# A minibinder against the methyltransferase RlmB

The target is the 23S rRNA (guanosine(2251)-2'-O)-methyltransferase RlmB from an Acidimicrobiia bacterium.

Target sequence: MLIAGRRKVHEVWISSELEGDDGVDDIVELARAGRVPVQYVARRKLEAEARTDAPQGVLAHAAELPGVEFESLLNRRTGVPFYVAIDGVTDPGNLGAIVRSCDGAGVEAVILPRHRAVHVTPTVAKSSAGAIEHVPLSLVGGLPTALARLKEANVWVVGLDDAADRSLFDLGDLAADAICLVLGAEGAGLSRLTRQRCDLVVSIPMLGRLSSLNVSAAAALATYEISRHRRTPSK

Starting binder sequence: MEEIIDNIWELVKKKYEELKAEGLVTISTFQNIFFEVYEENYGDDKSITKADFRKIFYEVKERYEAYIEEQSQ

Co-folded model of the target and the binder:
């Protein structure tokens, strides 16, 4: 799947003078793999449409990816919410892998600070293996305020942090309740203010010499630990 | 319910003071003490619903935070 910013590419226009040119072969192969139509058009027509970035005679038309207003997450009427909030993850590969794990684990929305949305790029789309089409993104002005509002809406806010004494695996029945898992930056973890907004902080027990896992691996473990409590009825 | 909250808070406060006297208070202190006290005194009480537990947690946490704040003045 091809992504341009927060948009799924649904067609690609290439200047007809570049048809057969090796310089666009990568784009054509990516479009073919993603089942995205390629049209060859006159350069004049392409330049009339080009308002984004087509410096090499290529234009991508995109649909907006799924988004969700944060307010709707607060007013949920059905099911038991499972959200993930991301604090400080900037690497596109890690972000895409996290979104892929969220899709697989049944996470219903991923909450991001608005200033981080610029990092949702073609690389993130590729590394998510298409999951970004299915997991809505909710953009917020700041995570600490958003987390406080989730708590007021009866959503447990659980931060993942290597410094915590309580194990992720000891969440128990909390994992089956309305929950937002908060993931932090590689190495730096959760910001102080974000950690202060968490109801609980938990860690993944480390039995070897390393003190932490890569953030995308940690996300996979944490989201699936929570998910397994929800796939088995607790009633 | 208020009796449960009062009882848990008194026990949490007592354990906090013991840790404070030893210089062992951390950012995780409340959650560690709260779960220990809750499990020891109410862990087997099946009449406590998930909503009850959540109310107990926040009420005691609010008292804990207010208590810490008073000591910093």
């Amino acid at each position: 799947m091809l992504i341009a910013g927060r948009r799924k590419v649904h067609e690609v226009w290439i200047s007809s003078e570049l048809e057969g040119d090796d310089g666009v072969d990568d784009i054509v192969e990516l479009a073919r793999a993603g089942r995205v139509p390629v049209q060859y058009v006159a350069r004049r027509k392409l330049e009339a449409e080009a308002r984004t970035d087509a410096p090499q005679g290529v234009l991508a038309h995109a649909a907006e990816l799924p988004g969700v207003e944060f307010e709707s997450l607060l007013n949920r009427r059905t099911g038991v919410p499972f959200y993930v909030a991301i604090d400080g993850v900037t690497d596109p590969g890690n972000l895409g892998a996290i979104v892929r794990s969220c899709d697989g684990a049944g996470v219903e929305a991923v909450i991001l600070p608005r200033h981080r949305a610029v990092h949702v790029t073609p690389t993130v789309a590729k590394s998510s293996a298409g999951a970004i089409e299915h997991v809505p993104l909710s953009l917020v002005g700041g995570l600490p305020t958003a987390l406080a509002r989730l708590k007021e809406a009866n959503v447990w806010v659980v931060g993942l942090d290597d410094a915590a004494d309580r194990s992720l695996f000891d969440l128990g029945d909390l994992a089956a309740d309305a929950i937002c898992l908060v993931l932090g930056a590689e190495g730096a973890g959760l910001s102080r203010l974000t950690r202060q907004r968490c109801d609980l902080v938990v860690s993944i027990p480390m039995l070897g010499r390393l003190s932490s896992l890569n953030v995308s691996a940690a996300a996979a473990l944490a989201t699936y630990e929570i998910s397994r409590h929800r796939r088995t009825p607790s009633k | 319910m208020e009796e449960i909250i009062d009882n848990i808070w008194e026990l949490v406060k007592k354990k906090y003071e013991e840790l404070k006297a030893e210089g062992l208070v951390t950012i995780s202190t409340f959650q560690n003490i709260f779960f220990e006290v809750y499990e020891e005194n109410y862990g087997d009480d099946k009449s406590i619903t998930k909503a009850d537990f959540r109310k107990i947690f926040y009420e005691v946490k609010e008292r804990y935070e207010a208590y810490i704040e008073e000591q910093s003045q």

All structures and effects on binding are computed predictions, presumably reasonable but not measured.

1. The starting binder is the first template, the best design so far against which a candidate is judged. This candidate changes Ile27 to Leu, Phe35 to Tyr, Phe53 to Lys and Tyr58 to Asn. On the target, loop residue Ile27 touches Arg195, and Phe35 of helix 2 lies against Arg166, Leu174 and Leu200. From helix 3, Phe53 meets target Trp156 and Tyr58 hydrogen-bonds to target Asp199. Think of the set as a predicted downgrade to binding. No reliable bound arrangement emerges, possibly because aromatic packing is lost, though no one change can be blamed.

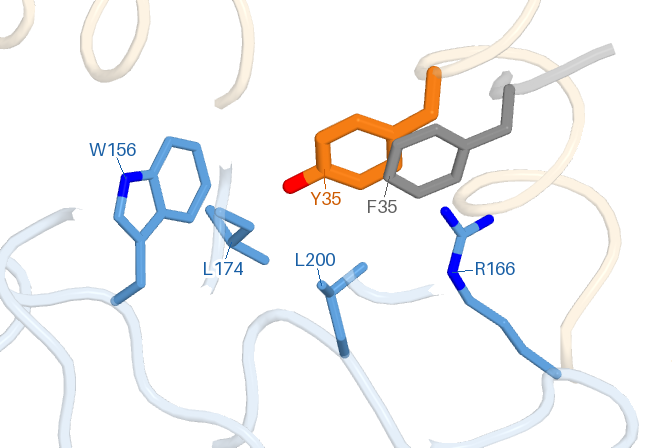
Phe35 to Tyr, with the old side chain gray, the new one orange, and target Trp156, Arg166, Leu174 and Leu200 blue. Only one of the repeated predictions is pictured each time, with dashes for its possible hydrogen bonds; the discussion ignores those that don't recur across predictions.

2. Glu2 to Gln, Leu11 to Met and Ala21 to Ser in helix 1 accompany Ala66 to Lys in helix 3. None of the old residues keeps contact with the target. The set is predicted to be neutral for binding, and the template stays. The replacements also make no lasting contact. Binder Ile27 gains contacts with target Ala163 and Val201, and Ser28 bonds to the backbone of target Asp165, without evident benefit.

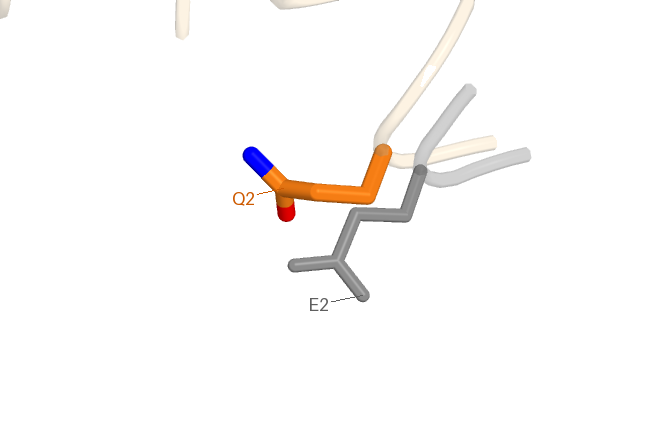
Glu2 to Gln, with no target residue near enough to draw.

3. This candidate changes Asn32 to Lys, Phe35 to Asp, Phe53 to Lys and Phe57 to Tyr. Asn32, in helix 2, hydrogen-bonds to target Asp165, while the phenylalanines cover a target patch including Trp156, Leu174 and Leu200. The changes hurt predicted binding greatly. The binder has no dependable placement, plausibly because charged groups are costly to bury against nonpolar side chains.

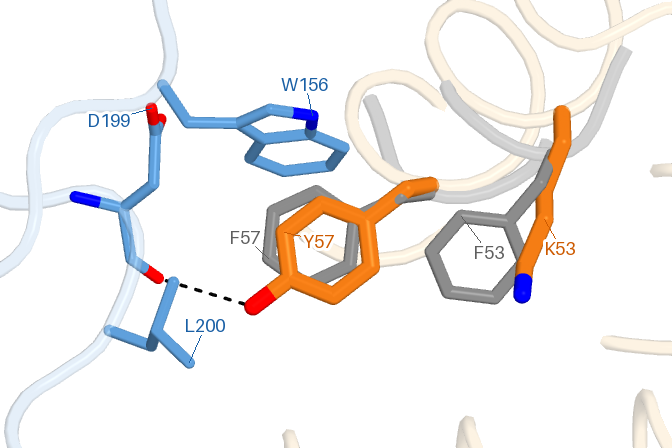
Phe57 to Tyr and Phe53 to Lys, beside target Trp156, Asp199 and Leu200.

4. Phe57 to Met replaces a helix 3 ring that rests on target Trp156, Asp199 and Leu200. Think of it as a downgrade to modelled binding. The complex becomes uncertain, suggesting that a flexible chain, although hydrophobic, fills this site less well than a flat ring.

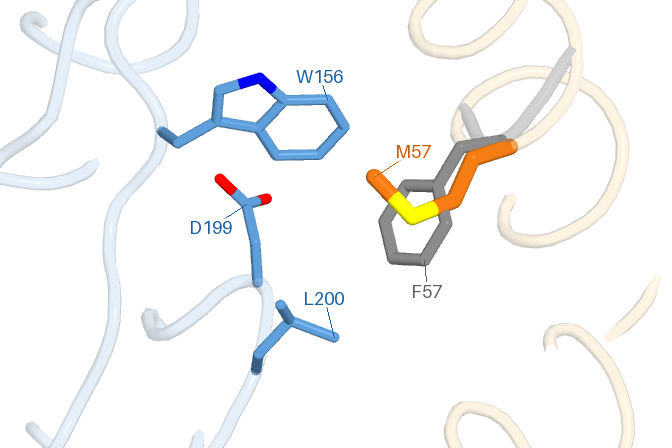
Phe57 to Met, overlaid on the template's pose, with target Trp156, Asp199 and Leu200.

5. Arg54 to Glu alters helix 3. The arginine hydrogen-bonds to target Asn154 and the backbone of Lys151 and Val155, and leans on Asn154 and Trp156. The change is strongly unfavorable for predicted binding. No clear docking remains, probably because glutamate is shorter and cannot donate hydrogen bonds to backbone carbonyls.

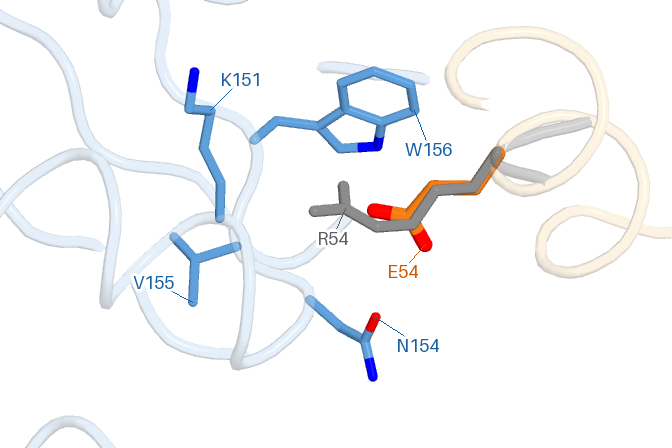
Arg54 to Glu, overlaid on the template's pose, with target Lys151, Asn154, Val155 and Trp156.

6. Lys61 to Tyr replaces a helix 3 residue that grazes target Cys198 and Asp199. The change hurts computed binding severely. The binder's placement becomes unreliable, which such light contacts do not explain. A bulky ring may fit poorly, or positive charge near Asp199 may matter.

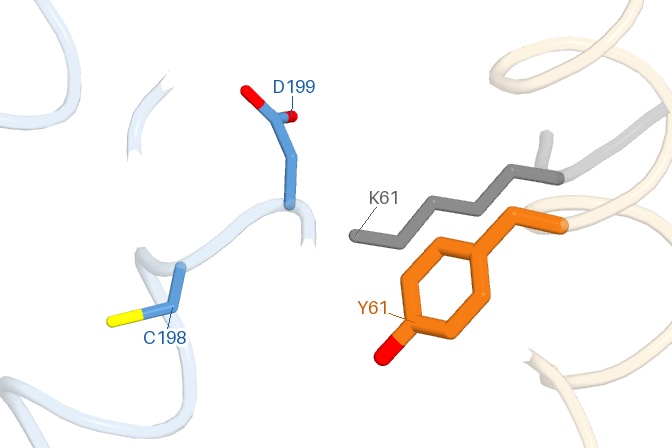
Lys61 to Tyr, near target Cys198 and Asp199.

7. Phe35 to Leu exchanges the ring lying against target Arg166, Leu174 and Leu200 for a branched chain. Think of it as neutral for predicted binding, leaving the template unchanged. Leucine keeps only the Arg166 contact, while binder Arg54 and Tyr58 gain packing against target Val155 and Lys151, respectively. An aromatic ring seems dispensable here.

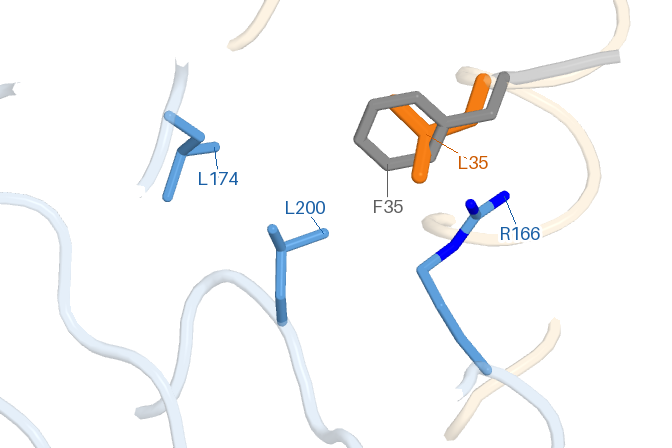
Phe35 to Leu, with target Arg166, Leu174 and Leu200.

8. Ser28 to Phe alters a helix 2 residue that only brushes target Ala164, Asp165 and Val201. The change is strongly favorable for predicted binding, and this candidate becomes the template. The ring settles against target Ala163, Ala164, Arg195 and Val201, probably burying nonpolar surface that serine is too small to cover.

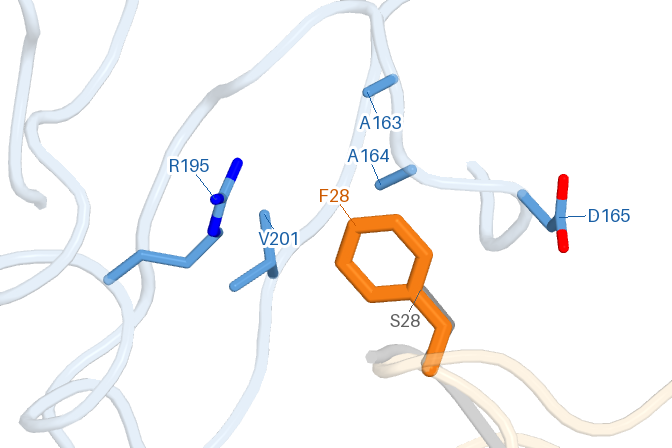
Ser28 to Phe, among target Ala163, Ala164, Asp165, Arg195 and Val201.

9. Gln31 to Trp replaces a helix 2 residue that touches target Leu200 and hydrogen-bonds to the backbone of Val201, both in a strand. The change greatly hurts expected binding. No trustworthy complex results, and the rigid indole probably cannot reproduce the bonding geometry of the slender amide.

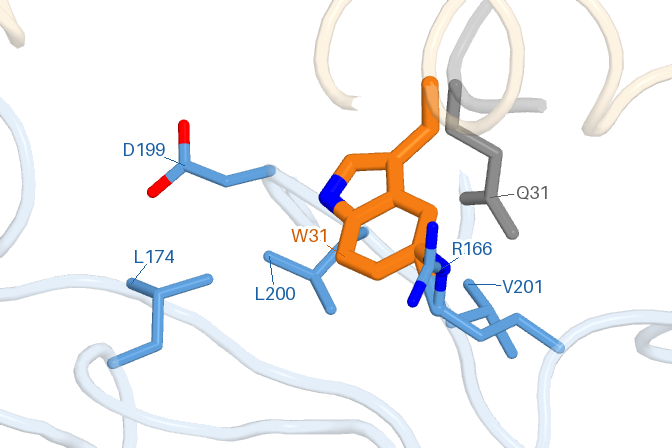
Gln31 to Trp, with target Arg166, Leu174, Asp199, Leu200 and Val201.

10. Phe30 to Tyr adds a hydroxyl to a helix 2 residue with no persistent target contact. Think of it as a large predicted downgrade. Tyrosine makes no such contact either, so the interface offers no explanation. The hydroxyl may disturb the binder's own packing.

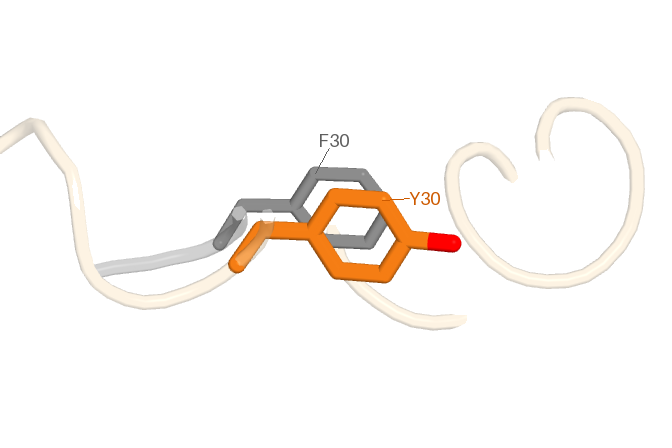
Phe30 to Tyr, with no target residue within drawing range.

11. Gln31 to Ala shortens the side chain that meets target Leu200 and bonds to the Val201 backbone. This is highly unfavorable for modelled binding. Alanine still touches Leu200 but loses the hydrogen bond. Since both a larger and a smaller residue fare poorly, that bond is the likely requirement.

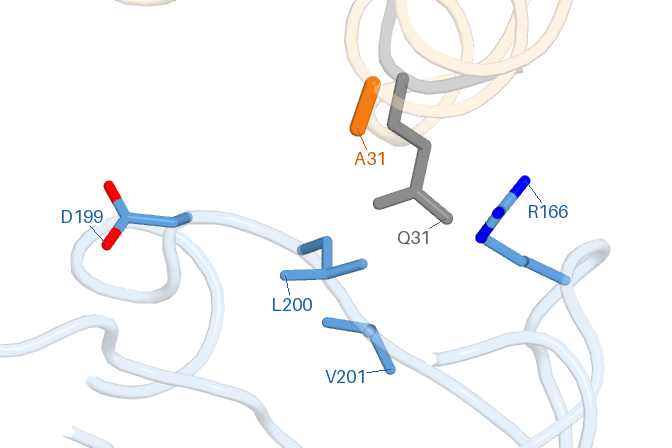
Gln31 to Ala, beside target Arg166, Asp199, Leu200 and Val201.

12. This candidate changes Phe28 to Tyr, Gln31 to Val, Asn32 to Arg and Phe53 to Leu. On the target, the old residues engage the Ala163 patch, the Val201 strand, Asp165 and Trp156, respectively. Together the changes sharply hurt predicted binding. Tyr28 keeps the ring's contacts and adds target Asp165, but Val31 and Arg32 lack the former hydrogen bonds, and Leu53 leaves Trp156. Binder Phe35 also loses target Leu200. These losses apparently outweigh new contacts from binder Lys50 to target Asp177 and from binder Arg54 to the target's Val155 backbone.

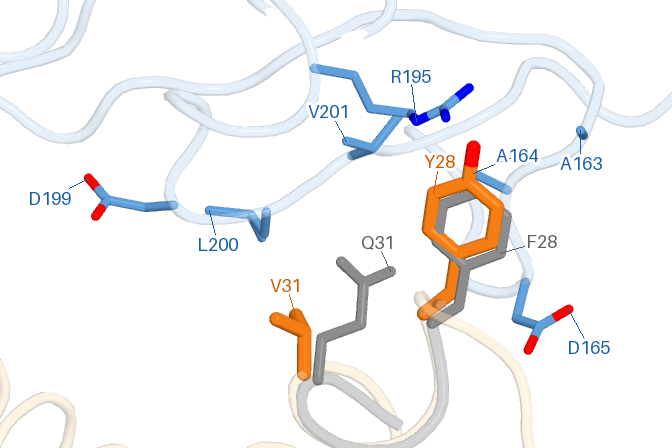
Phe28 to Tyr and Gln31 to Val, with target residues including Ala163, Asp165, Arg195, Leu200 and Val201.

13. Gln31 to Tyr comes with Lys46 to Gln and Ile48 to Val in a loop, and Lys50 to Arg in helix 3. Gln31 bonds to target Val201, the loop residues have no regular target partner, and Lys50 skims target Ala176 and Asp177. Think of the set as a major downgrade to computed binding. The binding mode is unresolved. Losing Gln31 could suffice, given the single changes there, though the others may contribute.

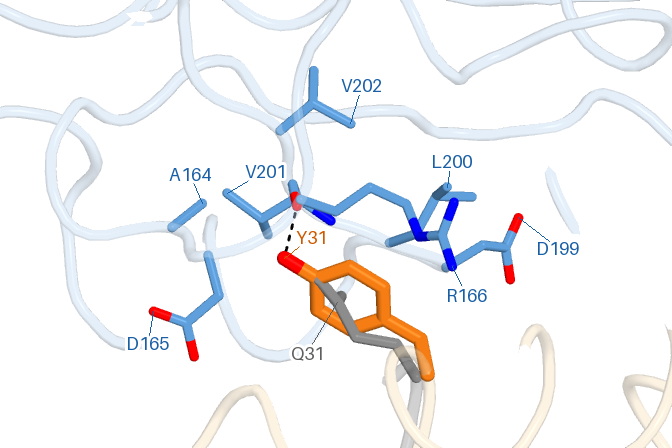
Gln31 to Tyr, with target residues including Asp165, Arg166, Leu200 and Val201.

14. Ile27 to Pro in the loop joins Phe35 to Leu, Glu36 to Asp and Tyr38 to Ser in helix 2. Ile27 touches target Arg195, Phe35 meets target Arg166, Leu174 and Leu200, and the other two have no stable target contact. The combination is favorable for predicted binding, and all four changes enter the template. Asp36 forms a salt bridge with target Arg166, Leu35 rests against Arg166 and Leu200, and Pro27 and Ser38 make no lasting contact. The salt bridge is a plausible source of the gain, but no candidate isolates it.

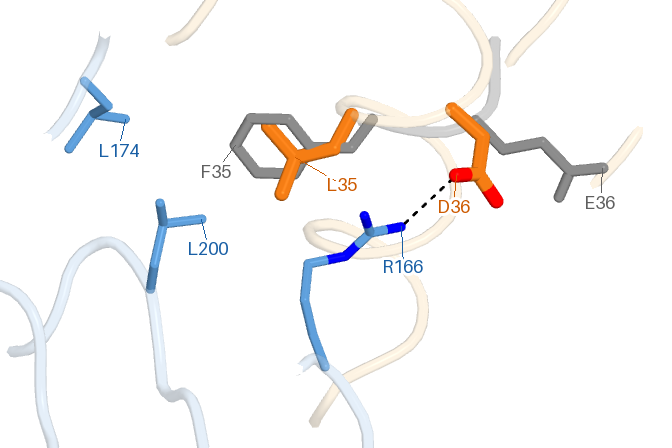
Phe35 to Leu and Glu36 to Asp, with target Arg166, Leu174 and Leu200.

15. Phe28 to Val replaces the ring covering target Ala163, Ala164, Arg195 and Val201. The change hurts modelled binding. Valine merely grazes target Asp165, suggesting that this position needs reach as well as nonpolar character.

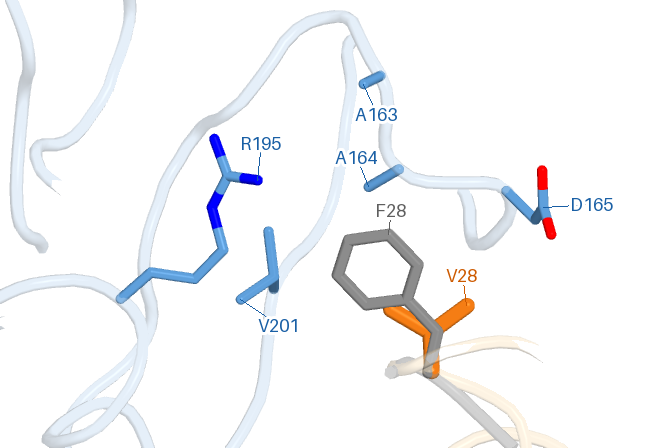
Phe28 to Val, near target Ala163, Ala164, Asp165, Arg195 and Val201.

16. This candidate changes Gln31 to Asp, Leu35 to Phe, Asp36 to Gly and Tyr58 to Phe. Gln31, Asp36 and Tyr58 make polar links to target Val201, Arg166 and Asp199, respectively, and Leu35 touches target Arg166 and Leu200. Think of the set as a steep predicted downgrade. The binder finds no convincing position, probably because the replacements lack the groups that made those links. Glycine may also loosen the helix.

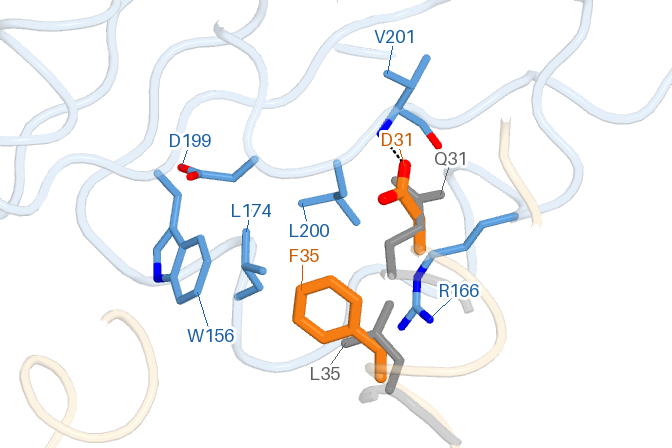
Gln31 to Asp and Leu35 to Phe, with target residues including Arg166, Leu174, Leu200 and Val201.

The best design is candidate 14, which carries Ile27 to Pro, Ser28 to Phe, Phe35 to Leu, Glu36 to Asp and Tyr38 to Ser. Its interface is modelled with confidence, and its predicted binding is far better than the starting binder's.

Final sequence: MEEIIDNIWELVKKKYEELKAEGLVTPFTFQNIFLDVSEENYGDDKSITKADFRKIFYEVKERYEAYIEEQSQ

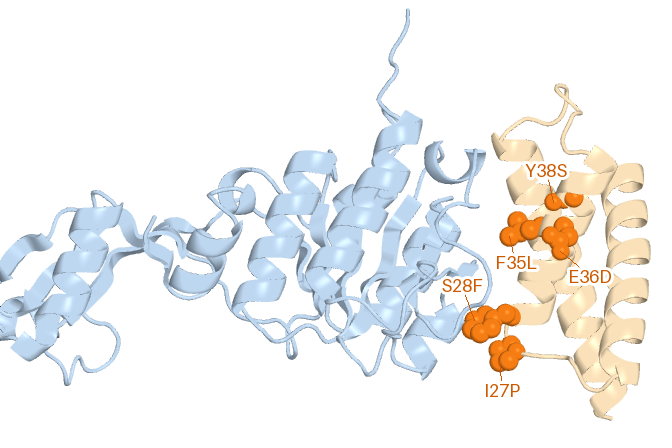
The final complex, with the target pale blue, the binder pale orange, and side chains that differ from the start as orange spheres.

On binder helix 2, the predictions favor a large ring at position 28 to cover target Ala163, Ala164, Arg195 and Val201, and glutamine at 31 to bond to the Val201 backbone. Position 35 accepts leucine or phenylalanine. The best design also pairs Asn32 with target Asp165 and Asp36 with target Arg166, although neither position is tested alone.

On helix 3, they favor Arg54 as a hydrogen-bond donor to the target around Lys151 and Asn154, and Phe57 against target Trp156 and Leu200. Phe53 on target Trp156, Tyr58 at target Asp199, and Lys50 at target Ala176 and Asp177 complete this face, with support only from combined changes.

The predictions argue against replacing Gln31, reversing the charge at 54, trading the rings at 28 and 57 for smaller side chains and, less certainly, placing charges on the nonpolar patch. They also disfavor tyrosine in place of binder Phe30 or Lys61, so a residue with little target contact is not necessarily free to change.